# A helical minibinder against guanylate kinase

The starting design is a 63-residue minibinder that lays its first and third helices against guanylate kinase from Bacillota. Every structure here is a model, and each gain or loss in binding comes from computation, not experiment.

Target sequence: MNKGLLFVLTGASSVGKKDIRDRLLQDNELHLNYSISMTTRPKREEEVDGKDYYFVDHEAFAHALRNRELLEYTEFDGYYYGTPKHQVDFLLNSGKNVMIEVEAQGVGQIKLQYPDALCVFVEPESMEELEKQIMLRYRDDTASAQRRISKALVELELSTLFRHTVKNTDVDTAYQEICRLLKEHKHREESI

Starting design: MDEEMRELIRLGKKVYNEYKDYPPEELLKIFKEAAKKNIDTDMSDESFERMIEQVFLIIIFQQ

Predicted structure:
Amino acid sequence: MNKGLLFVLTGASSVGKKDIRDRLLQDNELHLNYSISMTTRPKREEEVDGKDYYFVDHEAFAHALRNRELLEYTEFDGYYYGTPKHQVDFLLNSGKNVMIEVEAQGVGQIKLQYPDALCVFVEPESMEELEKQIMLRYRDDTASAQRRISKALVELELSTLFRHTVKNTDVDTAYQEICRLLKEHKHREESI
Amino acid sequence: MDEEMRELIRLGKKVYNEYKDYPPEELLKIFKEAAKKNIDTDMSDESFERMIEQVFLIIIFQQ
């Protein structure tokens, strides 16, 4: 039986998941190992290949998909996002806790394969704040900003289907709530 | 696409609540039939069915 916990972090685009993720990975008591996702989206200047994502071209992504190397994948605006299978399985089978970041639309495929995974959707403090963050990030491409806002609205509708949601009022509060959920989830698994 | 997803979420909640005692394969079949009957879309059949399945899996495993 696999003793490692799979934790799935998802949420609306630009909600601040990266800061929460980084805080969770810094917690020495959680022992979370981050498994890096794959994307065909162009790398942003502030991002690091092999840390934030594996940034690949469409042919490399298609190859991974054809060879069943992905646990799930989603598509947005012509770009693909996917979760590599091998690293997740390797870490879990070694008894390690794993964190992945998945687009909300793809979480069902993860739960199908890992029924005991804990999934948390991070909500923005307000839609107005989320829109401001998207407009700031995509300030040089207004059309892309609008598509990202529309995507975020759909993702917030999807959040109504999630058992666990956490509001990002500030990073430390969101982090503490997720820590509580992780500890409660681990205790349930040990009782079985 | 955005509107289809919103309609699928609403419809999926309704179908799940009414038929939740059915086996998952039958529940999915009911959901697909209801979605195709009630949601107008320009999406390809393949893309729309994939979206239905994605919403279904979230409903089934996050309830």

On binder helix 1, D2, M5 and I9 follow the target's V154, E157, L158 and L161. R10 forms a salt bridge with E157, and K13 hydrogen-bonds to T160. On helix 3, R50 and Q54 hydrogen-bond to the target's Y73 backbone and Q105, respectively. The binder's L57, I58, I59, F61 and Q62 cover a surface running from Q105 to L112 and across to L161 and F162, and its terminal Q63 reaches R163.

Each step changes the incumbent, the best design so far, and is judged against it. Throughout, residues numbered up to 63 are the binder's, and higher numbers are the target's.

## The middle of helix 3 and its neighbors

Step 1, L57F/I58M, is predicted to bind far worse. L57 lies against the target's G108, Q109 and L112, and the phenylalanine keeps G108 and L112 but lets go of Q109. Methionine at 58 trades F162 for L158, and the hydrogen bond from Q54 to Q105 disappears. Both new side chains are hydrophobic, so the trouble is probably shape, though neither can be blamed alone. The starting design remains the incumbent.

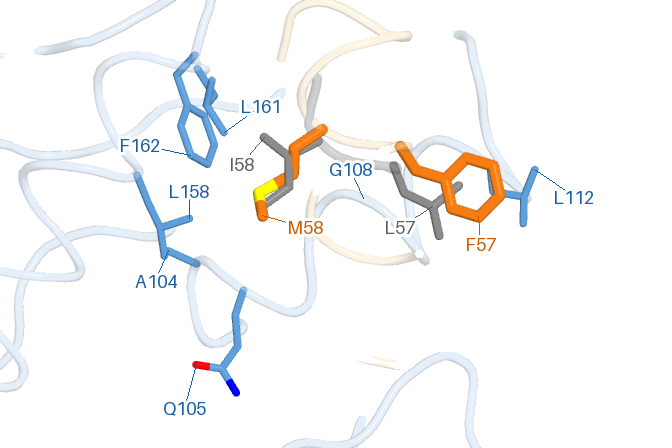
L57F/I58M near the target's Q105, G108, L112, L161 and F162, with old side chains in gray, new ones in orange and target residues in blue. The close-ups each come from a single predicted structure, whose polar contacts are dashed; only those that persist from model to model count as bonds in the text.

With K13H/I58F in step 2, computed binding goes down sharply. The variant cannot be placed reliably on the target, so there are no new contacts to read. Histidine may be too short to replace the lysine's hydrogen bond to T160, and an aromatic ring may crowd the space that I58 fills among Q105, L161 and F162. Neither change is kept.

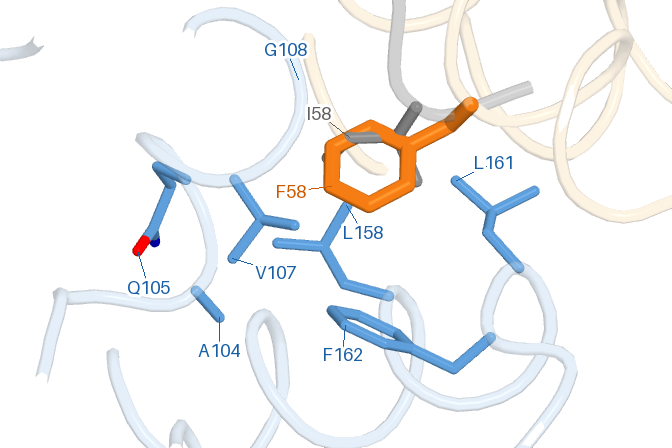
I58F with the target's Q105, G108, L158, L161 and F162.

Step 3, L57A/I59S, is expected to give a weaker binder. Alanine at 57 touches K111 and L112 but no longer G108 or Q109, while serine at 59 still meets L161 with less nonpolar surface to offer. On helix 1, R6 gains a salt bridge with E157 and M5 leaves Q105 and V154. R50 also loses its hydrogen bond to Y73. Shrinking two hydrophobic side chains seems to let the binder shift, and the pair is dropped.

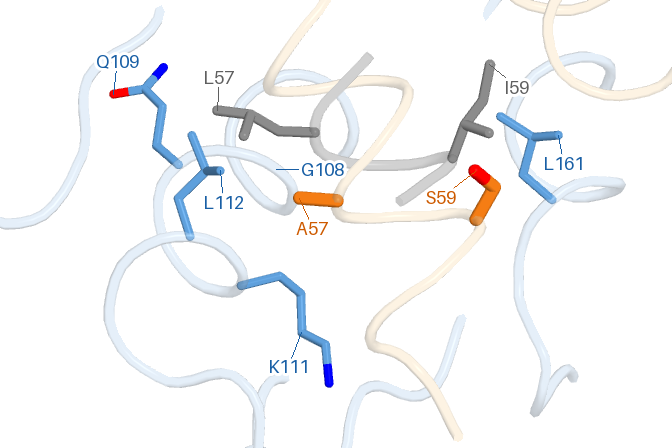
L57A/I59S beside the target's G108, Q109, K111, L112 and L161.

K13Q/R50P, in step 4, is expected to reduce affinity. Glutamine at 13 stays against L161 but makes no hydrogen bond to T160. Proline at 50 has no lasting contact with the target, where arginine both bonded to Y73 and rested against it, and proline also tends to distort a helix. The Q54 bond to Q105 goes, and D2 ends up near the like-charged E157. The cost cannot be divided between the two changes, and both are discarded.

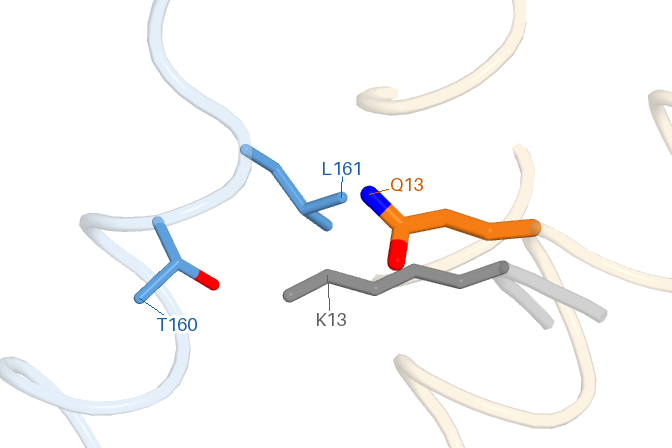
K13Q next to the target's T160 and L161.

In step 5, F61A is predicted to bind more weakly. The phenylalanine ring spans the target's K111 and L112, whereas alanine reaches only K111. Farther along the helix, R50 leaves Y73 and Q54 loses its bond to Q105. The ring probably helps seat all of helix 3 as well as covering L112, and F61 stays.

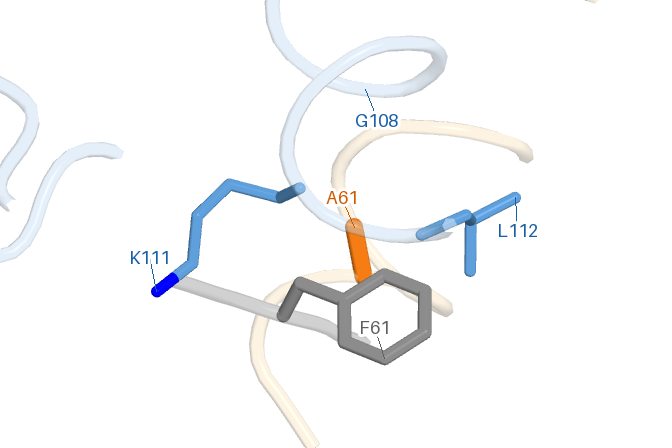
F61A facing the target's G108, K111 and L112.

Step 6, L57M, makes computed binding fall steeply. Of the leucine's partners G108, Q109 and L112, methionine keeps only G108, and the Q54 bond to Q105 is again missing. The two side chains are similar in size and both nonpolar, which suggests that leucine's branched shape is what fits this part of the target helix. Leucine is retained.

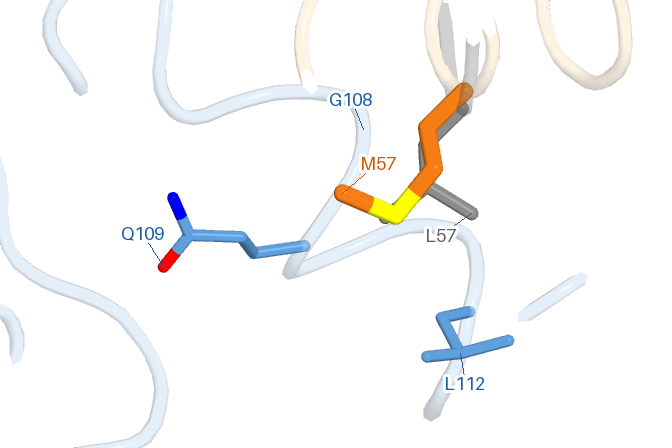
L57M against the target's G108, Q109 and L112.

I58P, in step 7, is expected to be a much weaker binder. No dependable bound arrangement emerges for it. Proline removes the isoleucine that lies among Q105, L161 and F162, and it cannot donate the backbone hydrogen bond that a helix needs. Lost packing and a bent helix are both plausible causes, and the incumbent stands.

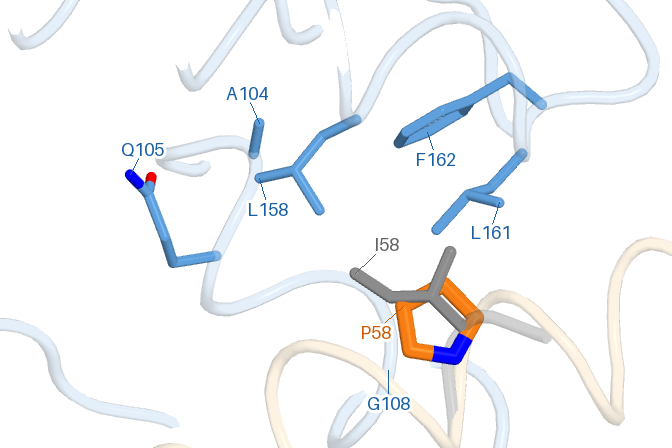
I58P among the target's Q105, G108, L161 and F162.

## The C-terminal tip and the face around G108

Step 8, Q62M/Q63Y, leaves predicted binding about the same. Q62 touches only F162, while methionine also reaches V107, K111 and C119. At 63, a backbone hydrogen bond to R163 gives way to one with L161, which the tyrosine also leans against. Meanwhile I58 loses F162 and Q54 loses its bond to Q105. The gains and losses may cancel, and the pair is not adopted.

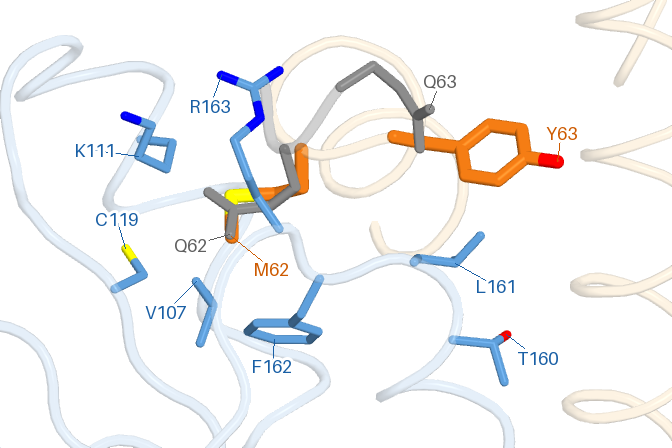
Q62M/Q63Y with the target's V107, K111, C119, L161, F162 and R163.

For step 9, L57Q is predicted to bind much more weakly. Like methionine, glutamine keeps only G108, giving up Q109 and L112, and the Q54 bond to Q105 is lost. A polar and a nonpolar side chain, both unbranched near the backbone, thus lose the same contacts. That supports the idea that fit matters here more than polarity alone, and L57 stays.

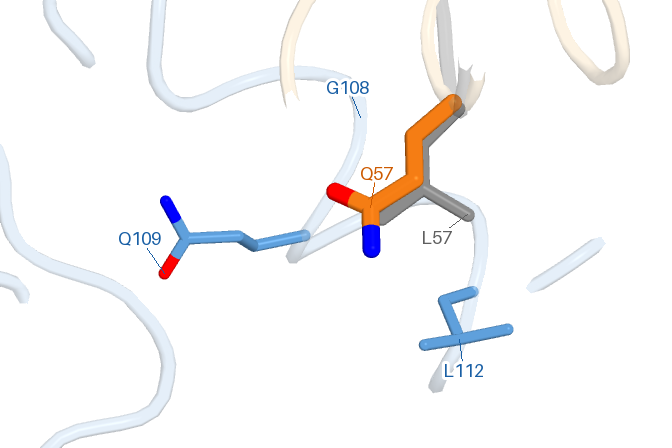
L57Q beside the target's G108, Q109 and L112.

## Helix 1 and the contacts with Q105

Step 10, M5E/K13E, is expected to reduce affinity greatly. The modelling finds no trustworthy placement for this variant. In the incumbent, M5 lies against Q105, V154 and L158, a largely nonpolar spot that should suit a carboxylate poorly. K13E reverses the charge of the residue that bonds to T160, and both glutamates add negative charge to a helix facing E157. Either change could be responsible, and neither is carried forward.

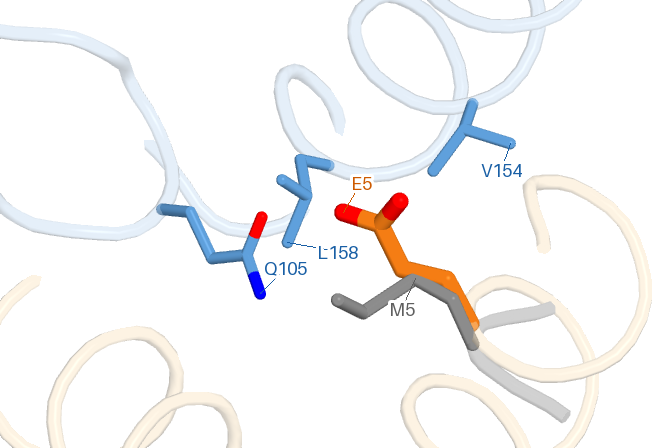
M5E, laid onto the earlier design's pose, with the target's Q105, V154 and L158.

Q54F/V55A, in step 11, is predicted to bind far worse. Here too the bound position is too uncertain to give contacts. Phenylalanine cannot make the hydrogen bond that Q54 offers Q105, and it brings a bulky ring to a polar site. V55 only grazes L161, but shortening it could affect the binder's own packing. The two effects are not separated, and the incumbent is unchanged.

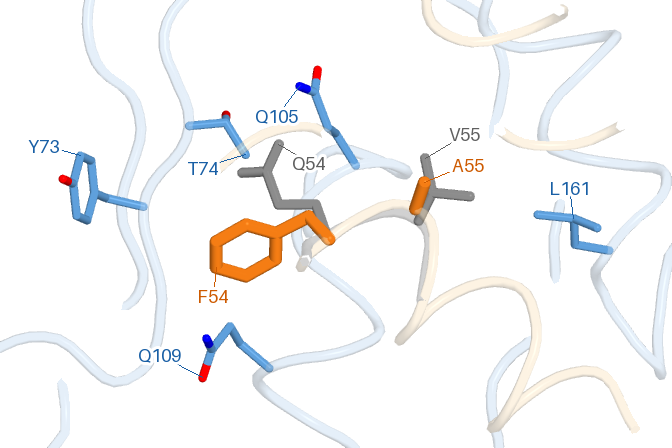
Q54F/V55A, laid onto the earlier design's pose, near the target's Y73, Q105, Q109 and L161.

## The two ends of helix 3

Step 12, S47R/Q62L, is predicted to bind better. S47 makes no consistent contact with the target, but the longer, positive arginine forms a salt bridge with E75. At the other end of the helix, leucine at 62 keeps F162, adds V107, K111 and C119, and makes a backbone hydrogen bond with R163. Q63 gains a backbone bond with L161, while I9 slips away from that residue.

Methionine at 62 reaches the same side chains in step 8 without a net gain, but it comes with a different partner change, so the credit here stays with the pair. This variant becomes the incumbent.

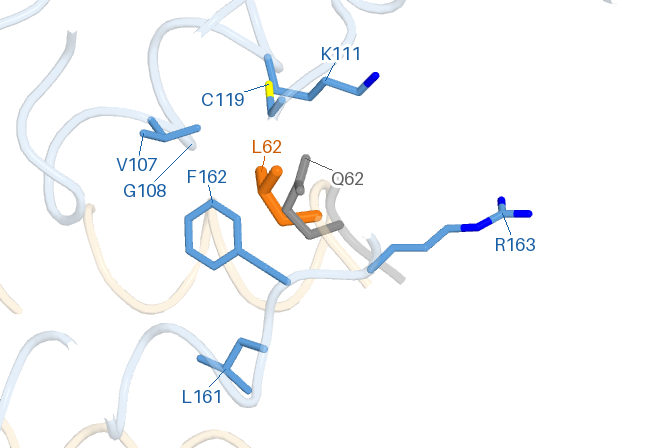
Q62L with the target's V107, K111, C119, F162 and R163.

With L62P/Q63L in step 13, computed binding drops a long way. Proline gives up the leucine's packing and its backbone bond with R163, leaving a backbone hydrogen bond to K111. The new leucine at 63 takes over V107, K111 and F162, but the link to L161 is gone. R50 and Q54 also lose their hydrogen bonds to Y73. Rearranging the tip appears to unsettle the rest of helix 3, and the pair is rejected.

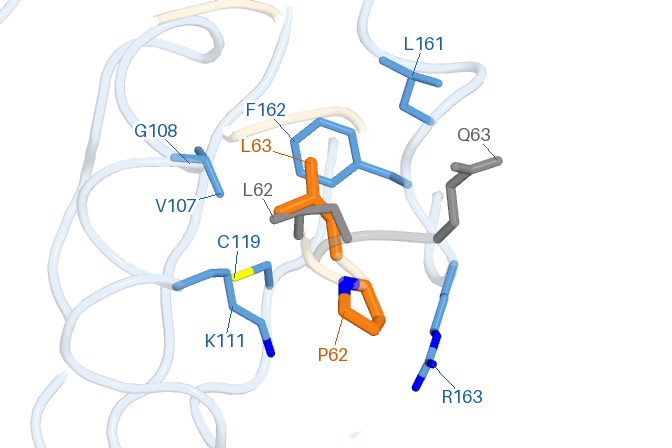
L62P/Q63L near the target's V107, K111, L161, F162 and R163.

Step 14, L62E, is expected to enhance affinity. Glutamate gives up V107 and C119, but it forms a salt bridge with K111, stays against F162 and hydrogen-bonds to the backbone of R163. I9 returns to L161, and F61 now reaches P115. Since this is the only change, the site appears to prefer a charge partner for K111 over broader hydrophobic contact. E62 joins R47 in the new incumbent.

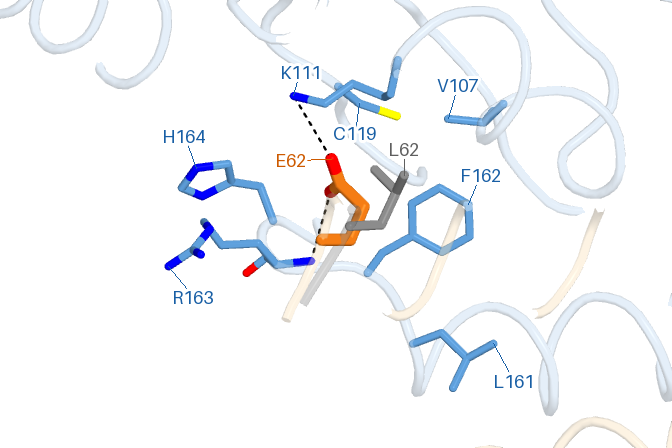
L62E among the target's V107, K111, C119, F162 and R163.

In step 15, I58G/E62L is predicted to bind worse. Glycine only brushes G108 and L161, where isoleucine fills the space among Q105, L161 and F162. Leucine at 62 regains V107 but forfeits the salt bridge with K111, and L57 loses L112. Undoing step 14 is already expected to cost something, so the glycine's share is unclear. The incumbent keeps I58 and E62.

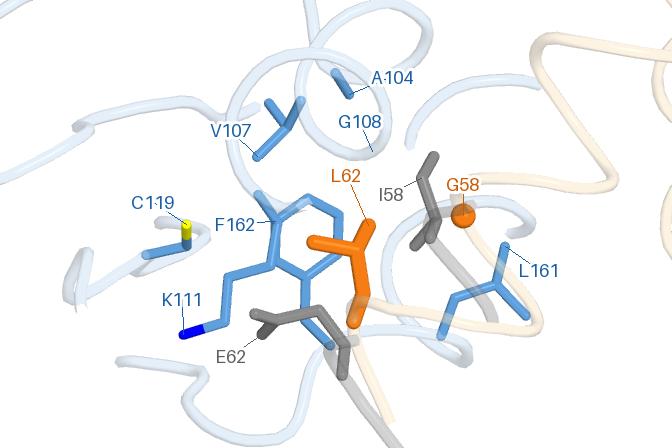
I58G/E62L with the target's V107, G108, K111, L161 and F162.

## Helix 2

Step 16, E33D, leaves computed binding essentially unchanged. Neither residue makes a sustained contact with the target, and the change shortens the side chain while preserving its charge. E33 stays.

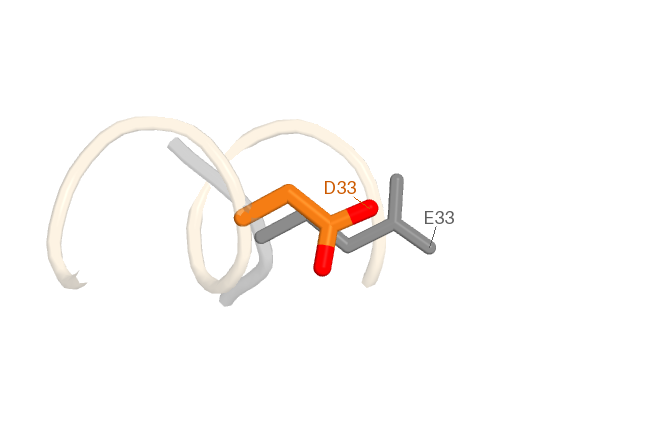
E33D, with no target residue close enough to be drawn.

## The resulting interface

The best design overall comes from step 14 and differs from the start by S47R/Q62E. It is predicted to bind far more tightly than the starting design, and its interface is modelled with confidence.

Best design: MDEEMRELIRLGKKVYNEYKDYPPEELLKIFKEAAKKNIDTDMSDERFERMIEQVFLIIIFEQ

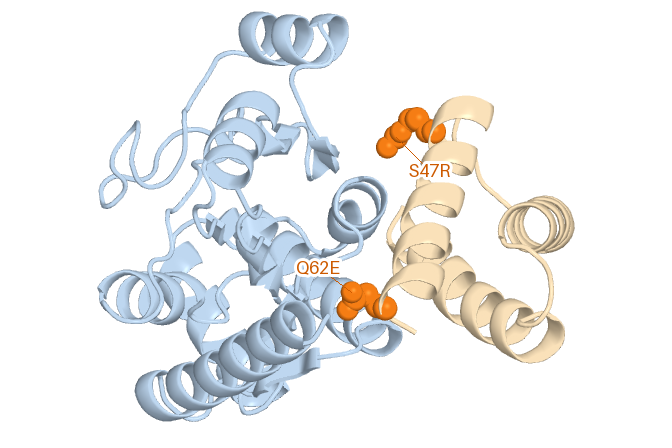
The whole final complex, with the target in pale blue, the binder in pale orange and the side chains that differ from the start as orange spheres.

## What this target wants

The predictions favor a closely fitted hydrophobic center on helix 3. Leucine at 57 against the target's G108, Q109 and L112 has the clearest support, since even methionine is expected to cost a great deal. Position 61 favors a large side chain such as phenylalanine over K111 and L112. Isoleucine at 58 sits among Q105, L161 and F162, and every variant that replaces it is predicted to bind worse, although only proline is tested alone.

Around that center, the models favor complementary charges and hydrogen bonds. Glutamate at 62 pairs with the target's K111, and arginine at 47 pairs with E75, though R47 is never tested by itself. The best design also keeps R50 on Y73, Q54 on Q105, R10 on E157 and K13 on T160, with nonpolar M5 and I9 along the surface from V154 to L161.

The predictions argue against proline in helix 3, against shrinking or reshaping the central side chains, and against adding glutamates together at 5 and 13. They also give no reward for extra hydrophobic contact as such: at position 62, the favored side chain is the one that matches the target's nearby charge.